# Nanobody variants against an HPt domain-containing protein from Treponema pedis

Target sequence: MNEPDMLNKNEAIERLGGDEEIYLELLKTFLDVYKNDEKEAAALKFLLQGSAEKIIEDTEVCENVRKEAHKIKGAAYTVGANLLGHAALAIEAFFKDGNTSFNEESSDRLQSLLKEFSDIYEKTIMEIAKCIS

Starting nanobody, numbered sequentially rather than by an antibody scheme: QVQLQESGGGLVQAGGSLRLSCKASGITLSNALVTWYRQAPGKERELVALIFLEDYTLTVDSVKGRFTISRDNVQNTVYLEMNNLKPEDTAVYYCNAYVFESDAEYWGQGTQVTVSS

Folding the sequences together gives this model.
């Protein structure tokens, strides 16, 4: 089997001292935050459905996207979603503090990162749903 | 050089409160998974609480509603606020930080909490 693991459960559980029950609670919380917290759901929407061109037009939107990528990076790593964490890290890094100069090449780069993130996010969510069903 | 230093332990009567602190140097706790563990005499170390998603926390059932974990990013400190303490809460409490980007785990040296009847 050559498909990448969306969810590295065993390493995440090991970091929790082997507590599988807490791990299940983490997975449930991960899904619930992005479904039921209006602020987090709205921020996530820019990552999943946003246009790079529209994002870079507004510095406030850029900062919100960077902050959300930072949060998702930490949450993803916590549950063992390492590919999602890496995708979020790449978006966070694109918006390095103080970097507001954008052009067509950087806009295309961001669009590619957003597409990769969205793909991985959807696969990760499906895998988490399987674990808690 | 990374250090985690716990403080705030001590002796308290049942029903009392304590606030533990875990202050970090050499790493930034907002970039880490921060967990409180405890170890009672003769028992295995067990997870008590953790903080993730910046403001989201989980606590184990035995302390739910009594213990609260929080983070102060300016002070680079994580707290464990313990209320309505019971003799069963007597243990050495340890702070643990896992930094994902460096794949590194750090432990504090622990702080003793003793709850008398």

All structures and outcomes here come from computational prediction, not from measurement.

## Leu58Lys/Phe100Leu

In the starting binder, Leu58 in CDR2 lies against target Glu25 and Leu26, and Phe100 in CDR3 against target Arg15, Tyr77 and Thr78. The predicted verdict on Leu58Lys/Phe100Leu is greatly reduced binding, so the start remains the running best. Lys58 forms a salt bridge with Glu25 but leaves Leu26, while Leu100 keeps only Tyr77. The charge pair probably cannot repay the lost nonpolar packing.

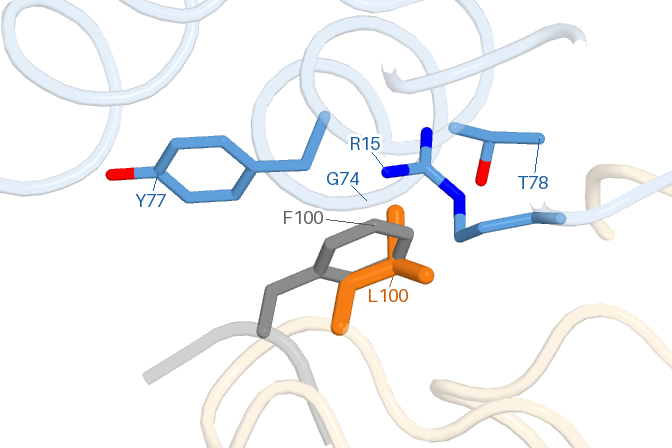
Phe100Leu, with the old side chain in gray, the new in orange, and target Arg15, Gly74, Tyr77 and Thr78 in blue. In every panel, a dashed line is a polar contact in that particular model; only those that persist from model to model count as bonds in the text.

## Asn31Asp/Leu58Ile/Glu101Asp

Binder Asn31 in CDR1 grazes target His70, Leu58 rests on Glu25 and Leu26, and Glu101 pairs with target Lys73. In the model, this variant binds better and becomes the running best. Asp31 hydrogen-bonds to His70, Ile58 adds target Ile22 to its packing, and the shorter Asp101 keeps the salt bridge. Both new contacts may help, though neither is tested alone.

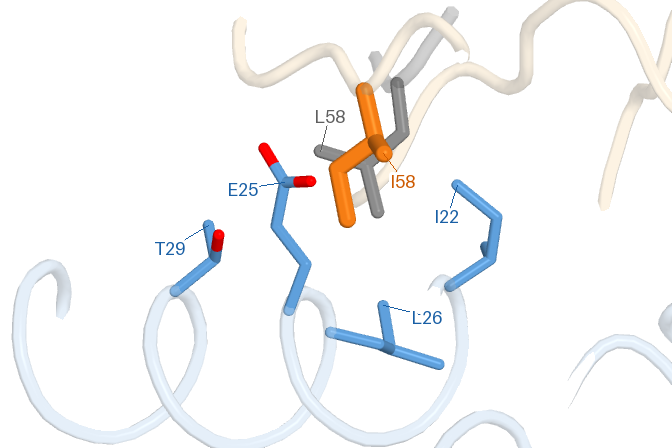
Leu58Ile beside target Ile22, Glu25, Leu26 and Thr29.

## Leu33Lys/Phe100Tyr/Asp101Ala

Binder Leu33 in CDR1 touches target Thr78, Phe100 covers Arg15, Tyr77 and Thr78, and Asp101 pairs with Lys73. Against the running best, these changes are predicted to leave a much poorer binder, and are dropped. Tyr100 hydrogen-bonds to Thr78, but Lys33 hardly reaches the target and Ala101 cannot form the salt bridge. A lysine near the positive Arg15 may add to the cost.

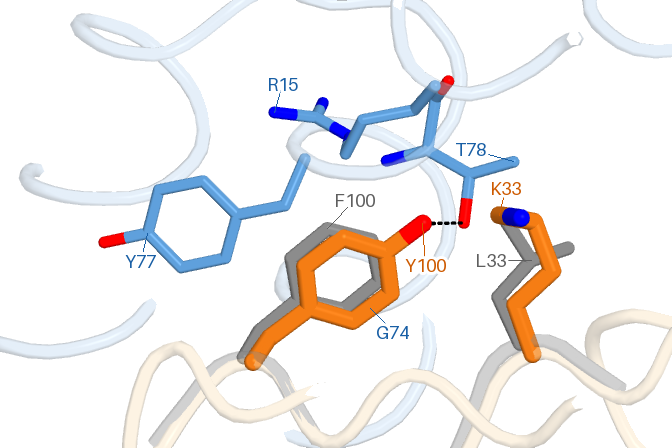
Phe100Tyr and Leu33Lys near target Arg15, Tyr77 and Thr78.

## Leu53Lys/Tyr56Ser/Asp101Ser

In CDR2, Leu53 contacts target Val33 and Ala75, and Tyr56 lies on Val33 while hydrogen-bonding to target Asp37; Asp101 holds Lys73. The computed call is strongly unfavorable, and the variant is set aside. Lys53 finds target Tyr34 and Glu40, yet Ser56 only skims the surface and Ser101 loses contact. Uncovering the hydrophobic Val33 and releasing Lys73 likely outweigh the polar gains.

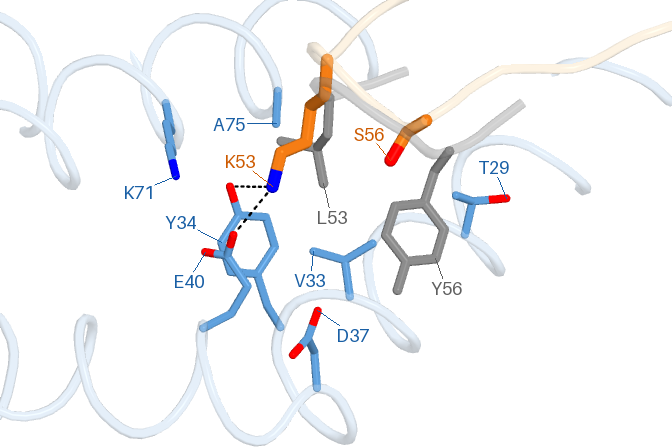
Leu53Lys and Tyr56Ser near target Val33, Tyr34, Asp37, Glu40 and Ala75.

## Tyr56Val/Tyr98Asp/Phe100Tyr

Binder Tyr56 engages target Val33 and Asp37, while Tyr98 and Phe100 in CDR3 both lean on target Arg15. The variant's predicted affinity is lower than that of the running best, which stands. Val56 keeps only Val33, Asp98 touches Arg15 without a salt bridge, and Tyr100 settles on target Gly74 and Tyr77. Binder Asp101 loses Lys73 and binder Asp55 nears the like-charged Glu40, so indirect shifts may be responsible.

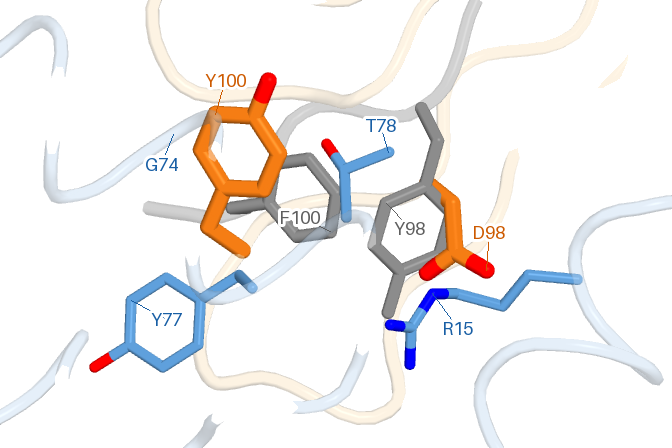
Phe100Tyr and Tyr98Asp near target Arg15, Gly74, Tyr77 and Thr78.

## Tyr56Arg/Ile58Thr/Thr59Tyr

Binder Tyr56 contacts target Val33 and Asp37, Ile58 spans Ile22, Glu25 and Leu26, and Thr59 brushes Ile22 and Glu25. Modelling suggests essentially unchanged binding, and the running best is retained. Arg56 forms a salt bridge with Asp37, and Tyr59 stays peripheral. Thr58, branched like isoleucine, still reaches Ile22 and Leu26, which may explain why it is tolerated.

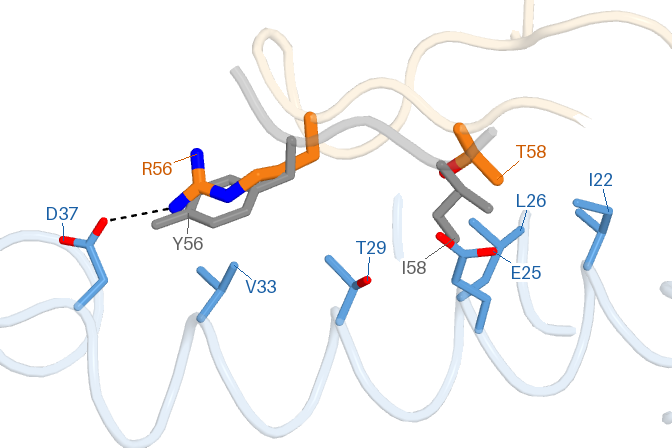
Ile58Thr and Tyr56Arg near target Ile22, Leu26, Val33 and Asp37.

## Ile58Lys/Tyr98Glu

Binder Ile58 sits on target Ile22, Glu25 and Leu26, and Tyr98 on target Arg15. The verdict from the model is sharply reduced binding, so neither change is kept. Glu98 gains a salt bridge to Arg15, but Lys58 retains only Glu25, and binder Tyr37 and Tyr56 lose hydrogen bonds. Lysine again seems a poor match for the nonpolar patch around Leu26.

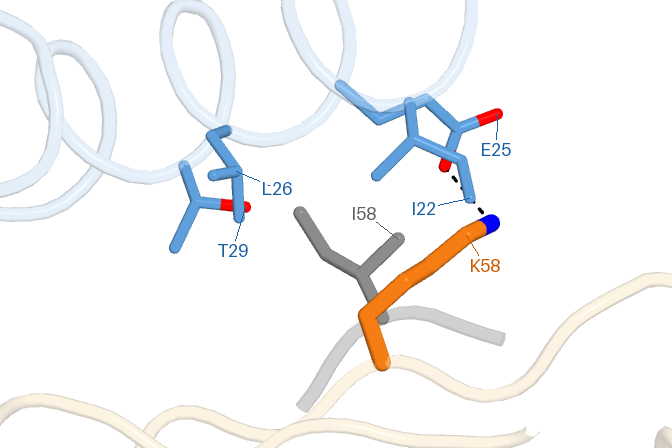
Ile58Lys beside target Ile22, Glu25 and Leu26.

## Phe52Met/Ile58Asp/Tyr98Leu

Binder Phe52 in CDR2 nestles among target Leu26, Thr29, Phe30, Ala75, Thr78 and Val79; Ile58 shares Leu26, and Tyr98 meets Arg15. This variant is predicted to bind far worse and is discarded. The model cannot place it reliably, so there are no new contacts to read. Losing the ring at 52 and putting an acid beside target Glu25 are both plausible causes.

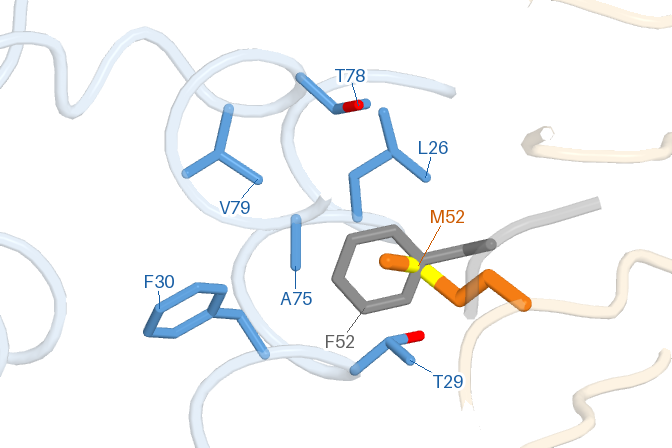
Phe52Met with target Leu26, Thr29, Phe30, Ala75, Thr78 and Val79.

## Leu33Glu/Tyr98Lys/Asp101Glu

Binder Leu33 rests on target Thr78, Tyr98 on Arg15, and Asp101 pairs with Lys73. These changes are expected to make a much poorer binder, and are not carried forward. Glu33 pairs with Arg15, but Lys98 scarcely touches it, and Glu101 lies on target Leu89 instead. Since glutamate at 101 reached Lys73 in the starting design, the other changes may have displaced CDR3.

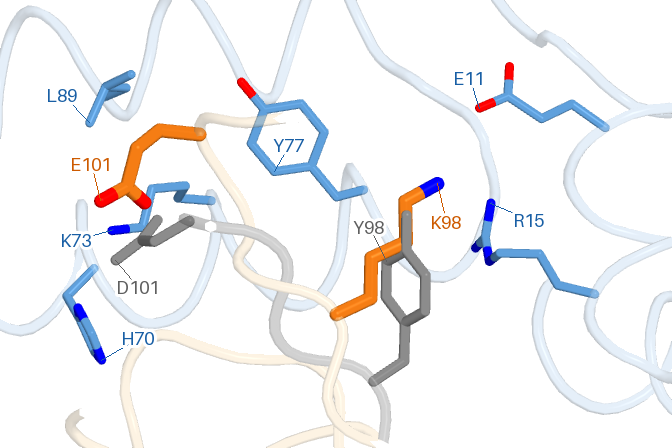
Asp101Glu and Tyr98Lys near target Arg15, Lys73, Tyr77 and Leu89.

## Phe100Pro/Glu105Gln

Binder Phe100 covers target Arg15, Tyr77 and Thr78, whereas Glu105, later in CDR3, has no lasting contact. The predicted effect is favorable, making this the running best. Pro100 fits against target Gly74 and Tyr77, and Gln105 now lies on Arg15. Glycine leaves room for a close approach, and proline may stiffen the loop. Tyr100 touched the same residues in a poorer variant, so those contacts alone do not explain the gain.

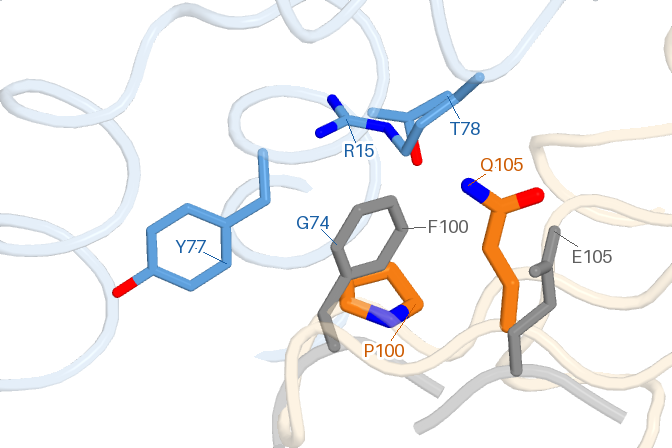
Phe100Pro and Glu105Gln near target Arg15, Gly74 and Tyr77.

## Asp31Leu/Leu50Lys

Binder Asp31 hydrogen-bonds to target His70, and Leu50 in CDR2 lightly touches target Leu16, Ile22 and Leu26. Predicted affinity falls far below that of the running best, which is kept. No dependable complex emerges. Leucine cannot make the side-chain hydrogen bond, and Lys50 would presumably bury a charge among hydrophobic residues.

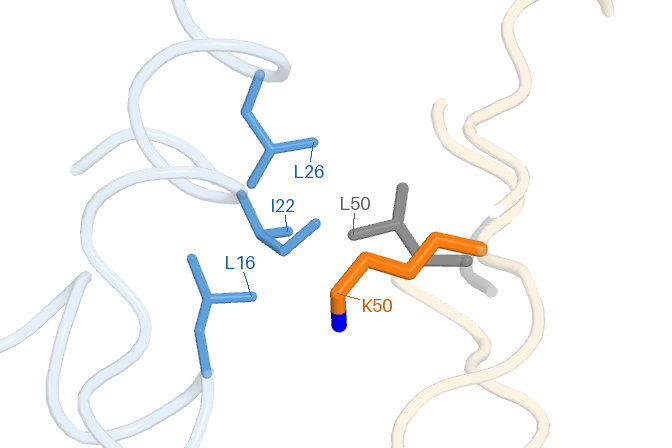
Leu50Lys with target Leu16, Ile22 and Leu26.

## Phe52Ser/Ile58Phe/Pro100Leu

Binder Phe52 contacts target Leu26 and Thr29, Ile58 covers Ile22, Glu25 and Leu26, and Pro100 meets Gly74 and Tyr77. The calculation suggests much poorer binding, and the variant goes no further. Its placement is too uncertain to interpret. Serine would probably leave a cavity at 52, although bulk at 58 or the loss of proline could also matter.

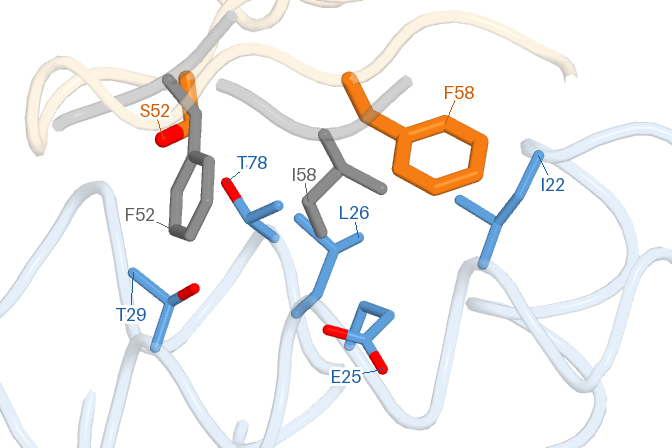
Ile58Phe and Phe52Ser with target Ile22, Leu26, Thr29 and Thr78.

## Leu53Val/Glu54Lys/Tyr56Lys

In CDR2, Leu53 touches target Val33 and Ala75, Glu54 grazes Lys71, and Tyr56 lies on Thr29 and Val33 while bonding to Asp37. The predicted verdict is improved binding, and this becomes the running best. Lys54 forms salt bridges with target Glu40 and Glu68, and Val53 adds Tyr34. Lys56 gives up Asp37 but keeps Thr29 and Val33, and binder Leu50 and Phe52 pack more fully. Matching the acidic patch while preserving nonpolar cover probably helps, though the changes share the credit.

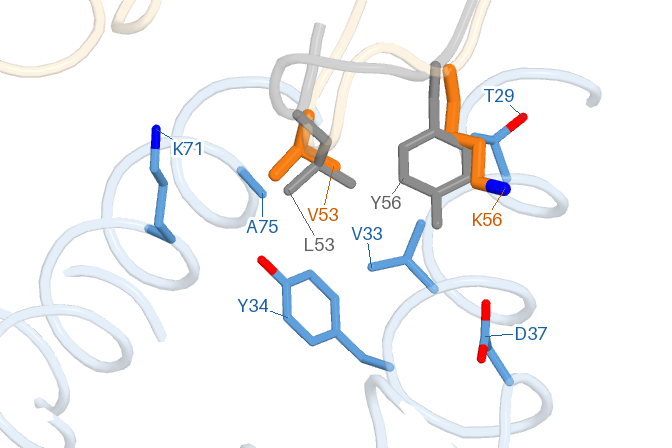
Leu53Val and Tyr56Lys near target Thr29, Val33, Tyr34, Asp37 and Ala75.

## Tyr98Arg/Asp103Lys

Binder Tyr98 now hydrogen-bonds to target Arg15 and packs against it and Thr78, while Asp103 forms a salt bridge with the same arginine. The variant is modelled to bind far worse and is rejected. Arg98 merely lies against Arg15, Lys103 loses contact, and binder Tyr37 loses its bond to the Arg15 backbone. Repulsion between positive charges is the likely reason.

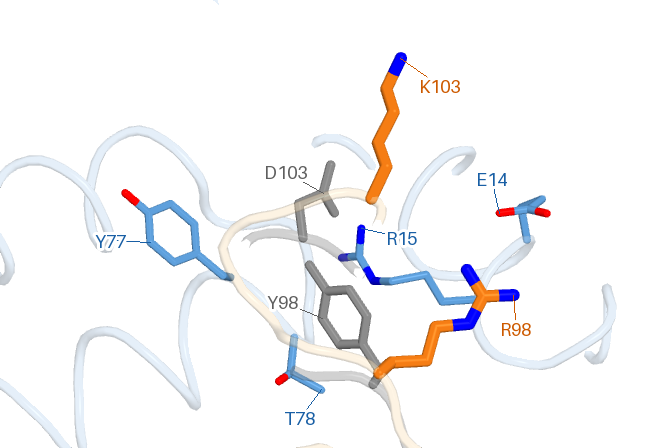
Tyr98Arg and Asp103Lys near target Glu14, Arg15, Tyr77 and Thr78.

## Phe52His/Ile58His

Binder Phe52 fills the site lined by target Leu26, Thr29, Phe30, Ala75, Thr78 and Val79, with Ile58 alongside on Ile22, Glu25 and Leu26. The pair of changes is predicted to leave a far poorer binder, so the running best holds. The model finds no convincing arrangement. Histidine offers a ring, but is probably too polar for this surface.

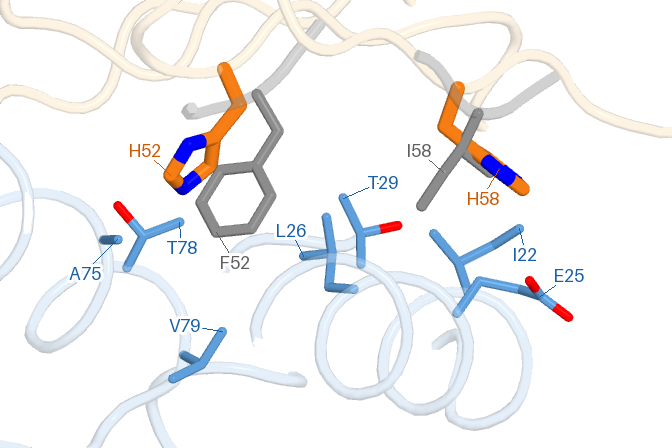
Phe52His and Ile58His with target Ile22, Leu26, Thr29, Ala75 and Val79.

## What the target wants from a binder

The overall best carries Asn31Asp/Leu53Val/Glu54Lys/Tyr56Lys/Leu58Ile/Phe100Pro/Glu101Asp/Glu105Gln. It is predicted to bind far better than the start, with a confidently modelled interface.

Final sequence: QVQLQESGGGLVQAGGSLRLSCKASGITLSDALVTWYRQAPGKERELVALIFVKDKTITVDSVKGRFTISRDNVQNTVYLEMNNLKPEDTAVYYCNAYVPDSDAQYWGQGTQVTVSS

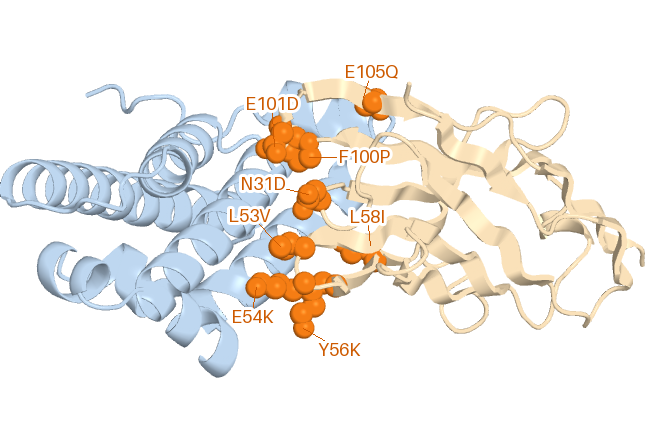
The final complex, with the target pale blue, the binder pale orange and the changed side chains as orange spheres.

The predictions favor a hydrophobic center: binder Phe52 between the target's helices, Leu50 and Ile58 at target Leu26, Val53 at target Val33, and Leu33 at target Thr78. Binder framework residues support it, with Leu47 and Val60 on target Ile22 and Tyr37 bonding to the backbone of target Arg15 and Gly17.

Around that center, they favor complementary polar groups: binder Lys54 for target Glu40 and Glu68, Asp101 for Lys73, and Asp31 for His70. Target Arg15 suits binder Tyr98, Asp103 and Gln105. Compact Pro100 suits target Gly74 and Tyr77, and position 56 accepts a long basic side chain.

They disfavor replacing binder Phe52 or Tyr98, putting charges at 33, 50 or 58, removing the acid at 101, and bringing positive charge toward target Arg15. Because changes always came in groups, these preferences are inferences, but new salt bridges repeatedly fail to rescue variants that give up nonpolar packing.